Scientist: The target is MraZ, a transcriptional regulator from a Nitrospira species, and the design is a 67-residue minibinder.

Target sequence: MFAGEHLCKVDEKGRFLIPSPLREQFQAEGNQVMFLKNTEQTLWMYSAKEWEKVLERTRATLDEDQSRLFMHHVMAQAGASDIDKTGRVLIPSRLRKLVPMDDDQEIYLVGMYHRLEIWGPSEWRRYLTRNEDRVEQDMAKIQNLL

Starting binder: SDEDDAFEAELERRYDSDEDPIRQAFREARRQGDEEIIFVIPLLVEFDFGDFGRRLARELLERLRRR

Backbone model:
């Protein structure tokens, strides 16, 4: 289970150190990271083990032709990297552009149970602000019912 | 579940039409308790499969309705 938010620095080659709370789990689950593009200018990170579970469930749901097309679409948006001896992992260069980093070359890793999400710091702060505003609006509606 | 409620609300915000096959397929899968289709639909949305995703959702919806 992946939880929390973790600030990481990305070096000039595009590598970052996986935070120690998370590192043991990734190493136990295949020592490889699958990075995937999604629709919101973030990347998803799966361990090899967790990614295989996603694929198994998808194949169980889809027929053979659907599964092949699904895999084609997913693998066009994916990249794998091994975790090195020091606990660093490379974000593949074609995916790295999708995470807008400020001059500080920093990212947030955000735990989402069976995966992590990679966010640029500005995008993460904007996301939290949007959610905070929605919570305030929802509380105002509740207060009006009282 | 609360996760499924939240994702359904997100679909309503993201897709204005109640006739969208992604919205319909997710709602019907929830109504029938089809945990595997409930699992797959979010992947079609998150990975931005475009027209392929809508066609697949329509096929899954047709499968659910034949049960």
């Amino acid at each position: 289970m992946f939880a929390g938010e973790h600030l990481c620095k990305v070096d000039e080659k595009g590598r970052f150190l996986i935070p120690s709370p998370l590192r043991e789990q990734f190493q136990a689950e295949g020592n490889q990271v699958m990075f995937l593009k999604n629709t919101e200018q973030t990347l998803w990170m799966y361990s090899a083990k967790e990614w295989e579970k996603v694929l198994e469930r998808t194949r169980a749901t889809l027929d053979e032709d659907q599964s092949r097309l699904f895999m084609h679409h997913v693998m066009a948006q994916a990249g794998a990297s091994d975790i090195d001896k020091t606990g660093r992992v490379l974000i593949p260069s074609r995916l790295r552009k999708l995470v807008p980093m400020d001059d500080d070359q920093e990212i947030y890793l955000v735990g989402m149970y069976h995966r992590l999400e990679i966010w640029g710091p500005s995008e993460w702060r904007r996301y939290l602000t949007r959610n905070e505003d929605r919570v305030e609006q929802d509380m105002a509606k509740i207060q009006n019912l009282l | 579940s609360d996760e499924d409620d939240a994702f359904e609300a997100e679909l309503e915000r993201r897709y204005d039409s109640d006739e969208d096959p992604i919205r319909q397929a997710f709602r019907e899968a929830r109504r029938q308790g089809d945990e595997e289709i409930i699992f797959v639909i979010p992947l079609l949305v998150e990975f931005d499969f475009g027209d392929f995703g809508r066609r697949l959702a329509r096929e899954l919806l047709e499968r659910l309705r034949r049960r």

What is the site like?

Colleague: It has a hydrophobic core, including the target's Leu36, Trp44, Val54, Phe70 and Val74, with polar residues around it. The binder meets it mainly through its third and fourth helices and their connecting loop. All structures and outcomes here are computed, not measured. Each step is compared with the reference, the best design so far.

Scientist: Does Phe39Leu + Val45Met in the binder strengthen binding?

Colleague: No, predicted binding gets far weaker. The binder's Phe39 rests on the target's Val54 and Arg57, while Val45 only grazes the target's Thr39. Losing the broad ring may matter, but the variant cannot be placed reliably, and the replacements aren't separated.

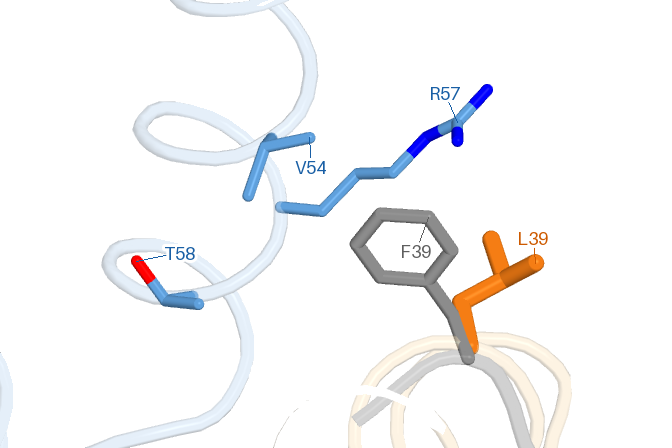
Phe39Leu beside the target's Val54, Arg57 and Thr58, with the old side chain gray, the new one orange and target residues blue. Each close-up shows one of several predicted models, with close polar atoms joined by dashes; a bond that most other predictions lack is treated as absent in the text.

Scientist: In what direction, if any, would Glu36Asp + Ile37Phe + Leu43Trp + Phe52Thr move binding?

Colleague: Downward, in the prediction. The binder's Leu43 and Phe52 both contact the target's Phe70, so tryptophan might crowd that patch while threonine leaves it exposed. With four replacements and no dependable complex, that is conjecture.

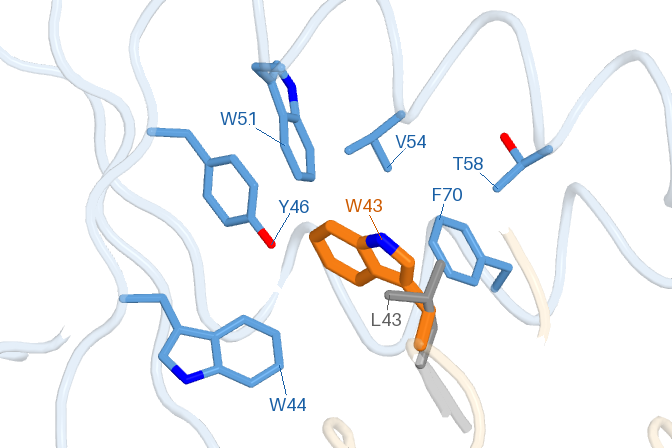
Leu43Trp among the target's Trp44, Trp51, Val54 and Phe70.

Scientist: Predict how Glu36Asp + Phe39His shifts affinity.

Colleague: Downward; affinity likely drops. The binder's Glu36 forms a salt bridge with the target's Arg57. Aspartate has less reach, and histidine is more polar than the phenylalanine covering the target's Val54. Either could matter, but the new binding geometry is uncertain.

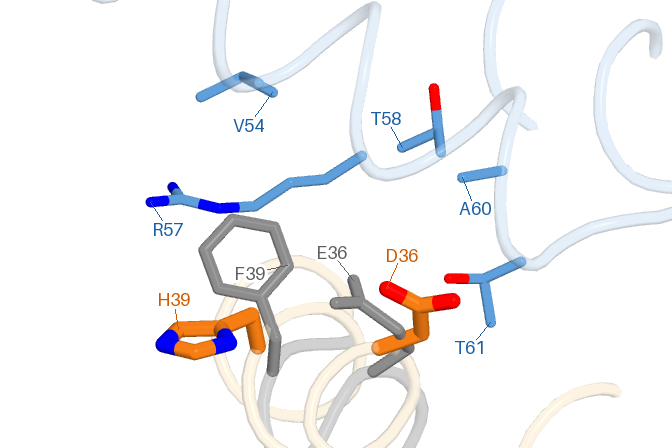
Glu36Asp and Phe39His near the target's Val54, Arg57 and Thr61.

Scientist: Does Glu36Gly make the association less stable?

Colleague: No, it is predicted to become far more stable, and this becomes the reference. The salt bridge to the target's Arg57 disappears, contact with its Thr61 dwindles, and the binder's Phe47 leaves the target's Trp51. Those losses don't explain the gain. Perhaps removing the side chain lets the helix settle more comfortably.

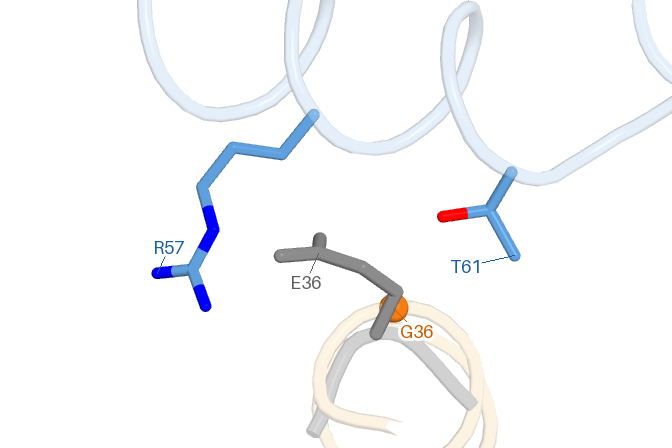
Glu36Gly beside the target's Arg57 and Thr61.

Scientist: Does Leu43Ala + Leu44Phe + Glu59His + Leu60Ile raise, lower or preserve binding?

Colleague: It lowers predicted binding sharply, leaving no trustworthy arrangement. In the reference, the binder's Leu43 and Leu44 meet the target's Phe70, Glu59 hydrogen-bonds to its Gln66, and Leu60 touches its Leu62. Too much changes to single out a cause.

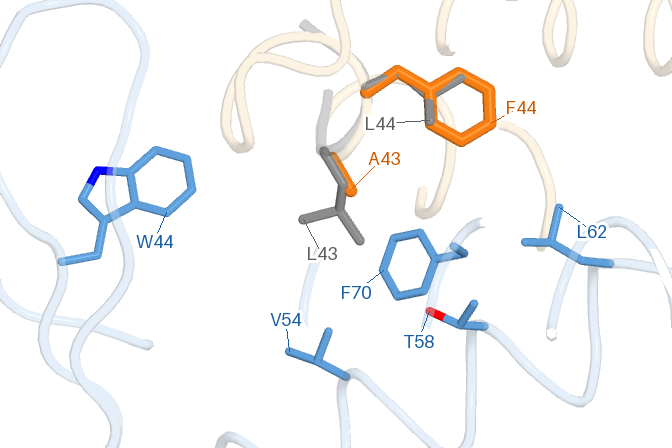
Leu43Ala and Leu44Phe near the target's Trp44, Leu62 and Phe70.

Scientist: Does Ile22Tyr + Phe52Tyr strengthen binding?

Colleague: Yes, it strengthens predicted binding, and both replacements carry forward. The binder's Tyr52 keeps the ring against the target's Leu69, Phe70 and His73 and adds a hydrogen bond to the Phe70 backbone. Binder position 22 has no lasting target contact, but could act through the fold, so the credit stays unassigned.

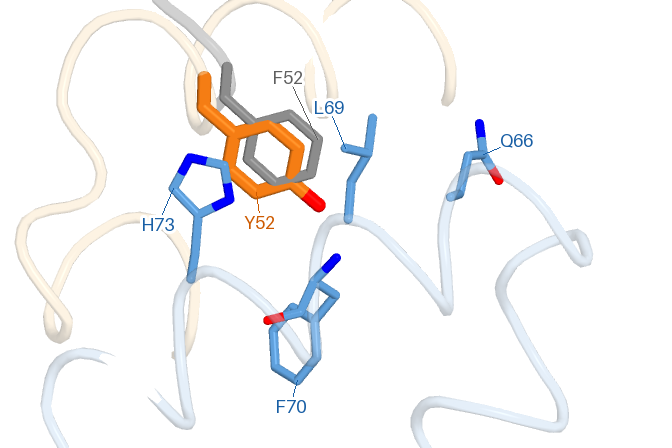
Phe52Tyr beside the target's Leu69, Phe70 and His73.

Scientist: Which way, if any, would Leu60Lys move binding?

Colleague: Steeply downward, by prediction. The binder trades nonpolar contact with the target's Leu62 for a hydrogen bond to its Thr61 backbone. Other hydrogen bonds appear, but the binder's Leu44 and Tyr52 lose their packing and hydrogen bond, respectively, with the target's Phe70. The added polar contacts apparently cannot replace the leucine's fit.

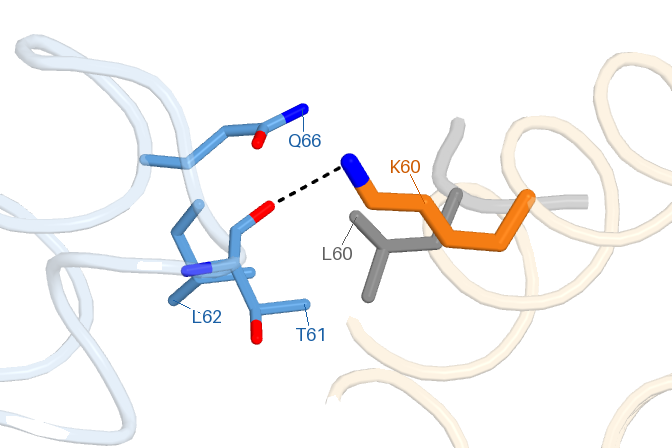
Leu60Lys near the target's Thr61, Leu62 and Gln66.

Scientist: How do you expect Glu3Gln + Phe49Asn to shift affinity?

Colleague: Downward; affinity likely drops a long way. The binder's Phe49 spans the target's Phe70, His73, Val74 and Gln77, whereas asparagine touches only its Thr39. Uncovering that patch is a plausible cause, though binder position 3 also loses contact with the target's Tyr113.

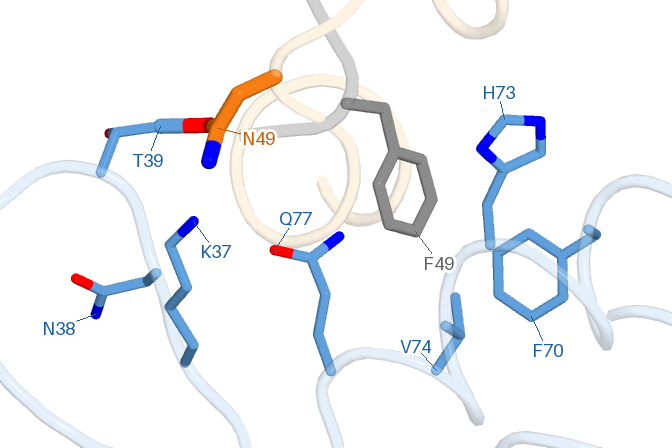
Phe49Asn with the target's Thr39, Phe70, His73, Val74 and Gln77.

Scientist: Does Phe47Leu make the association less stable?

Colleague: No, predicted stability is about the same, so the reference stays. Leucine keeps contact with the target's Trp44 but loses its Leu36 and a backbone hydrogen bond to its Gln77. The binder's Leu43 now reaches Trp44 too, perhaps compensating. An aromatic ring seems optional here.

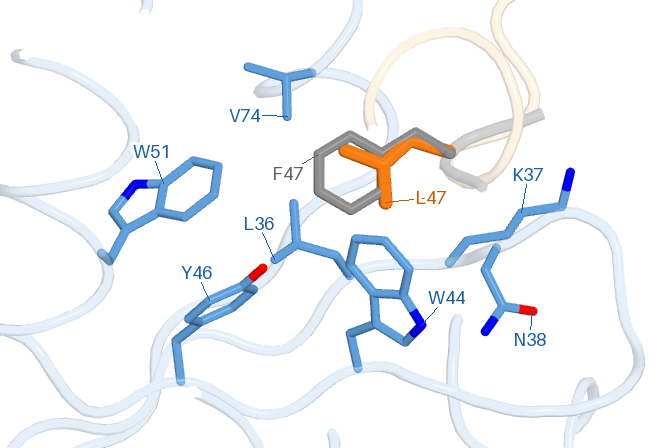
Phe47Leu near the target's Leu36, Trp44 and Val74.

Scientist: Does Phe47Leu + Tyr52Phe raise, lower or preserve binding?

Colleague: It preserves predicted binding, and the reference is unchanged. The binder's Leu47 touches the target's Leu36 and Trp44, while Phe52 keeps the ring contacts without the hydrogen bond. Since Phe47Leu alone is neutral too, the tyrosine hydroxyl appears to add little, at least alongside Leu47.

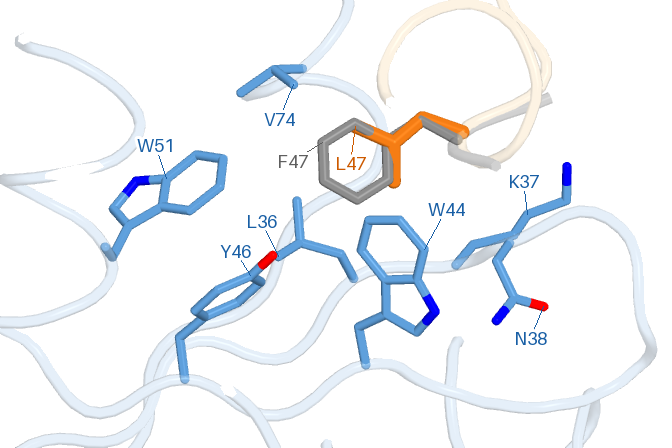
Phe47Leu among the target's Leu36, Trp44 and Trp51.

Scientist: Does Arg14Gln + Glu35His + Phe49Glu + Leu56Ile strengthen binding?

Colleague: No, modelled binding gets weaker. The binder's Glu49 gains a salt bridge with the target's Lys37 but abandons the patch around its Phe70. Gln14 loses the salt bridge to the target's Glu40, Ile56 loses its Leu62, and His35 still only brushes its Arg57. The cost could be shared among several replacements.

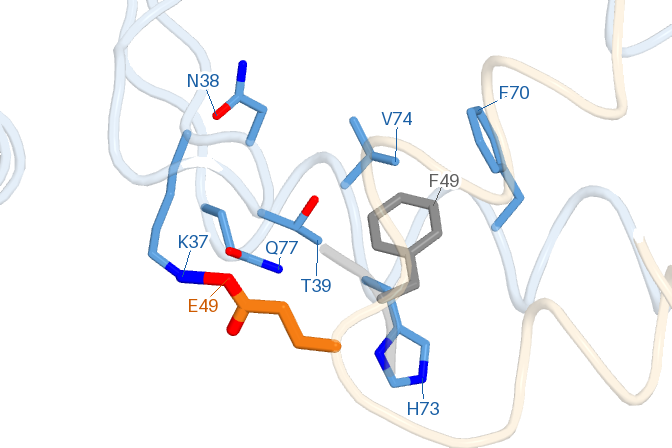
Phe49Glu with the target's Lys37, Phe70, His73 and Val74.

Scientist: In what direction, if any, would Asp48Tyr move binding?

Colleague: Far downward, the prediction says. The binder's Asp48, in the connecting loop, pairs with the target's Lys37 and lies against its Thr39. Tyrosine removes the charge and adds bulk. Either could disturb the loop, but the variant has no reliable placement to show which.

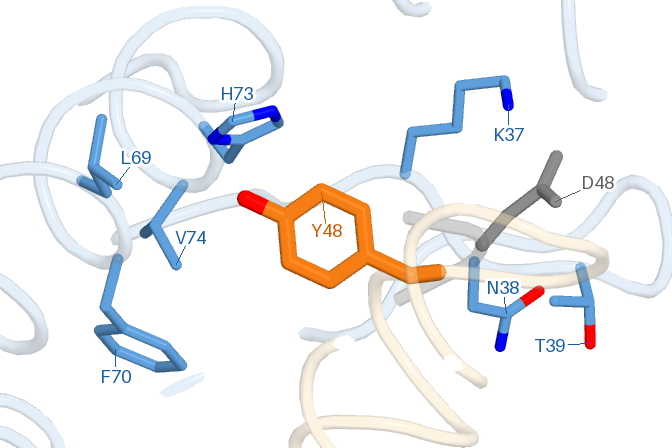
Asp48Tyr near the target's Lys37, Asn38 and Thr39, with the variant overlaid on the earlier design's pose.

Scientist: Predict the shift in affinity for Glu3Val + Phe47Leu + Asp48Pro + Arg63Leu.

Colleague: Downward; affinity likely falls greatly, and the binding geometry is unresolved. Phe47Leu is tolerated alone, which points toward the others. Proline removes the binder's Asp48 charge and constrains the loop, while Leu63 cannot make arginine's side-chain hydrogen bond to the target's Thr61 backbone.

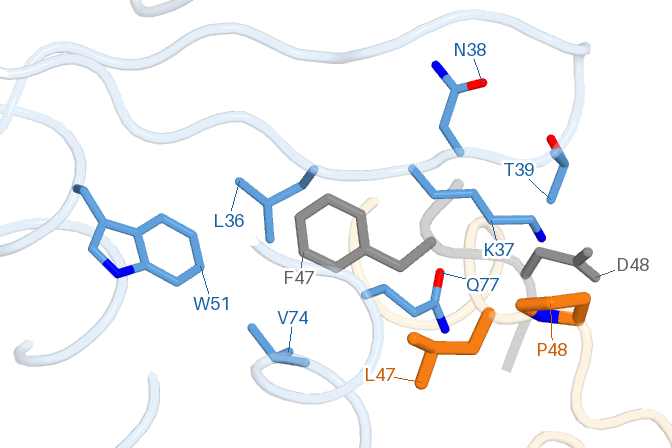
Phe47Leu and Asp48Pro near the target's Leu36, Lys37 and Thr39, with the variant overlaid on the earlier design's pose.

Scientist: Does Glu3Arg + Leu43Phe make the association less stable?

Colleague: Yes, it is predicted to become less stable. The binder's Arg3 still touches the target's Tyr113, and Phe43 adds the target's Trp44, Trp51 and Val54 to its Phe70 contact. Yet the binder's Phe47 and Phe49 both lose the target's Gln77. The larger ring may displace its neighbours, though Arg3 could contribute.

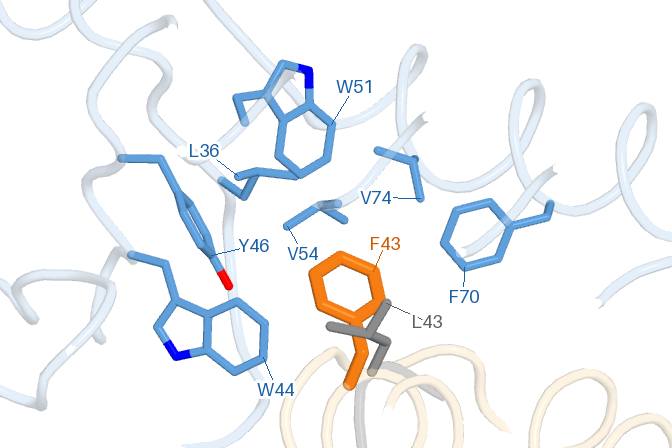
Leu43Phe among the target's Trp44, Trp51, Val54 and Phe70.

Scientist: Does Glu3Met + Glu46Asn raise, lower or preserve binding?

Colleague: It preserves predicted binding, so neither is kept. The binder's Met3 only skims the target's Tyr113. Asn46 retains both the contact with the target's Trp44 and the backbone-to-backbone hydrogen bond with its Thr39, which needs no particular side chain. That may explain the tolerance.

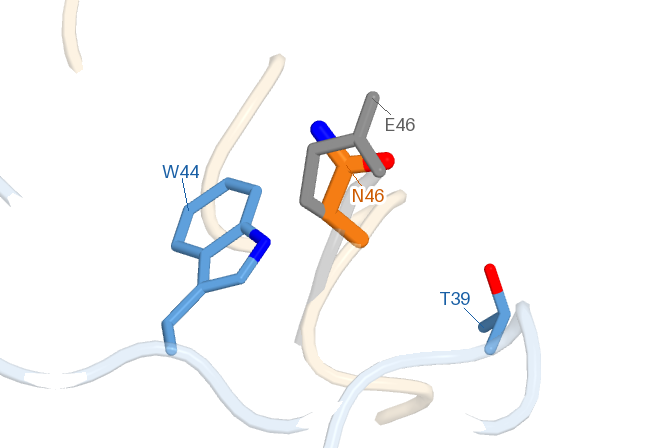
Glu46Asn beside the target's Thr39 and Trp44.

Scientist: Does Phe49Arg strengthen binding?

Colleague: No, predicted binding gets much weaker. Arginine keeps only the target's Gln77, giving up Phe70, His73 and Val74. The binder's Asp48 also leaves the target's Thr39, and Tyr52 loses its hydrogen bond. This lone replacement suggests that the phenyl ring both covers the patch and steadies its neighbours.

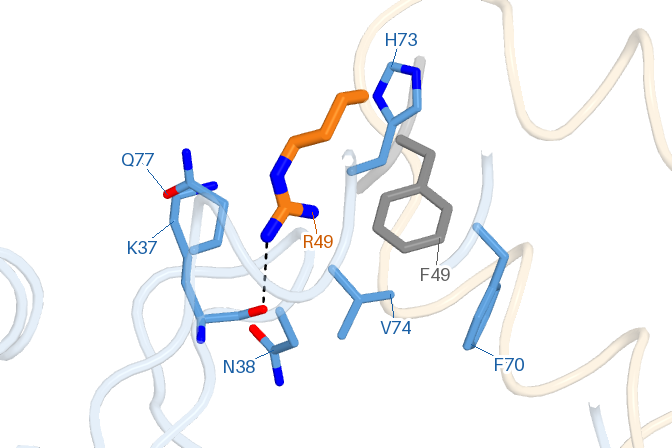
Phe49Arg with the target's Phe70, His73, Val74 and Gln77.

Scientist: Which way, if any, would Phe49Tyr + Leu56Ala move binding?

Colleague: Strongly downward, as modelled. The binder's Tyr49 keeps the target's His73 and Gln77 but loses Phe70 and Val74. Ala56 loses the target's Leu62 and hardly reaches its Gln66. The hydroxyl may suit that nonpolar patch poorly, but the shortened leucine could matter as much.

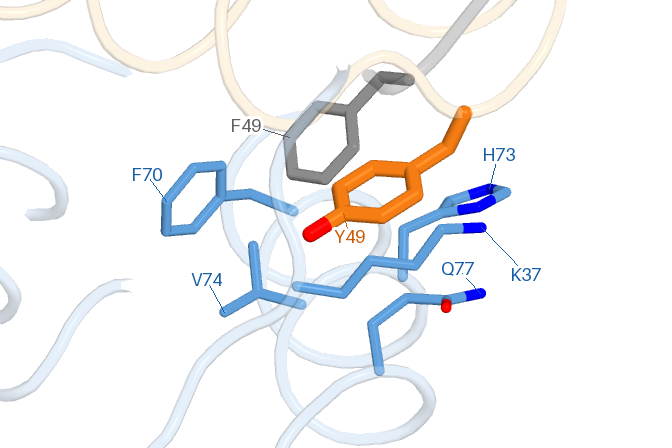
Phe49Tyr near the target's Phe70, His73, Val74 and Gln77.

Scientist: Predict how Asp16Pro + Glu35Asp + Pro42Gln + Phe47Met shifts affinity.

Colleague: Upward; affinity likely rises, and all four carry forward. The binder's Met47 keeps the target's Leu36 and Trp44 and gains Val74, though the hydrogen bond to Gln77 goes. The binder's Val40 now reaches the target's Leu62, and Leu43 its Trp44. Binder residues Pro16 and Gln42 make no persistent target contact, and Asp35 very little. Flexible methionine may fit better, or removing Pro42 may relax the helix; neither is isolated.

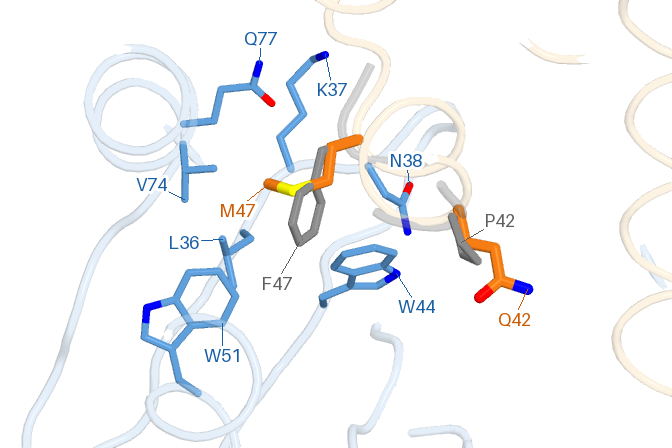
Phe47Met and Pro42Gln with the target's Leu36, Trp44 and Val74.

Scientist: Which design is best overall?

Colleague: That one, carrying Asp16Pro + Ile22Tyr + Glu35Asp + Glu36Gly + Pro42Gln + Phe47Met + Phe52Tyr. It is predicted to bind far better than the start, with a confidently modelled interface.

Final binder: SDEDDAFEAELERRYPSDEDPYRQAFREARRQGDDGIIFVIQLLVEMDFGDYGRRLARELLERLRRR

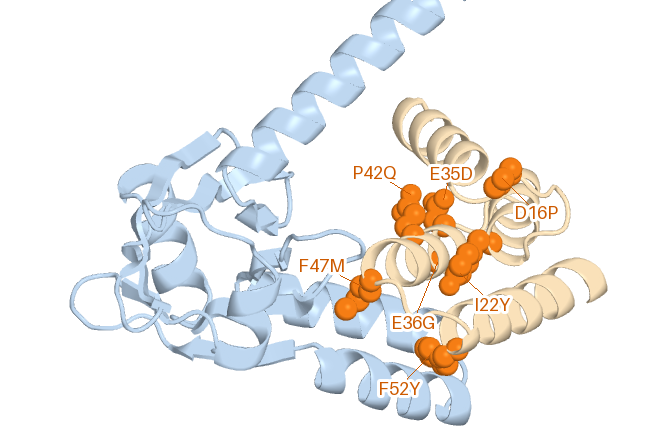
The whole final complex, with the target pale blue, the binder pale orange and side chains that differ from the start as orange spheres.

Scientist: So what does this target want from a binder?

Colleague: The predictions favor well-fitted hydrophobic coverage. On the binder, that means phenylalanine at 49 against the target's His73 and Val74, an aromatic ring at 52 over its Leu69 and His73, and methionine, leucine or phenylalanine at 47 by its Trp44. Leu60 should cover the target's Leu62. Phe39, Leu43, Leu44 and Leu56 look worth keeping, though they change only in combinations.

Around the edge, the predictions favor glycine over glutamate at binder position 36, aspartate at 48, and the backbone hydrogen bond from 46 to the target's Thr39. They disfavor charge at 49 or 60, tyrosine at 48 and, less certainly, larger rings at 43. Above all, they argue against trading nonpolar packing for an extra salt bridge or hydrogen bond.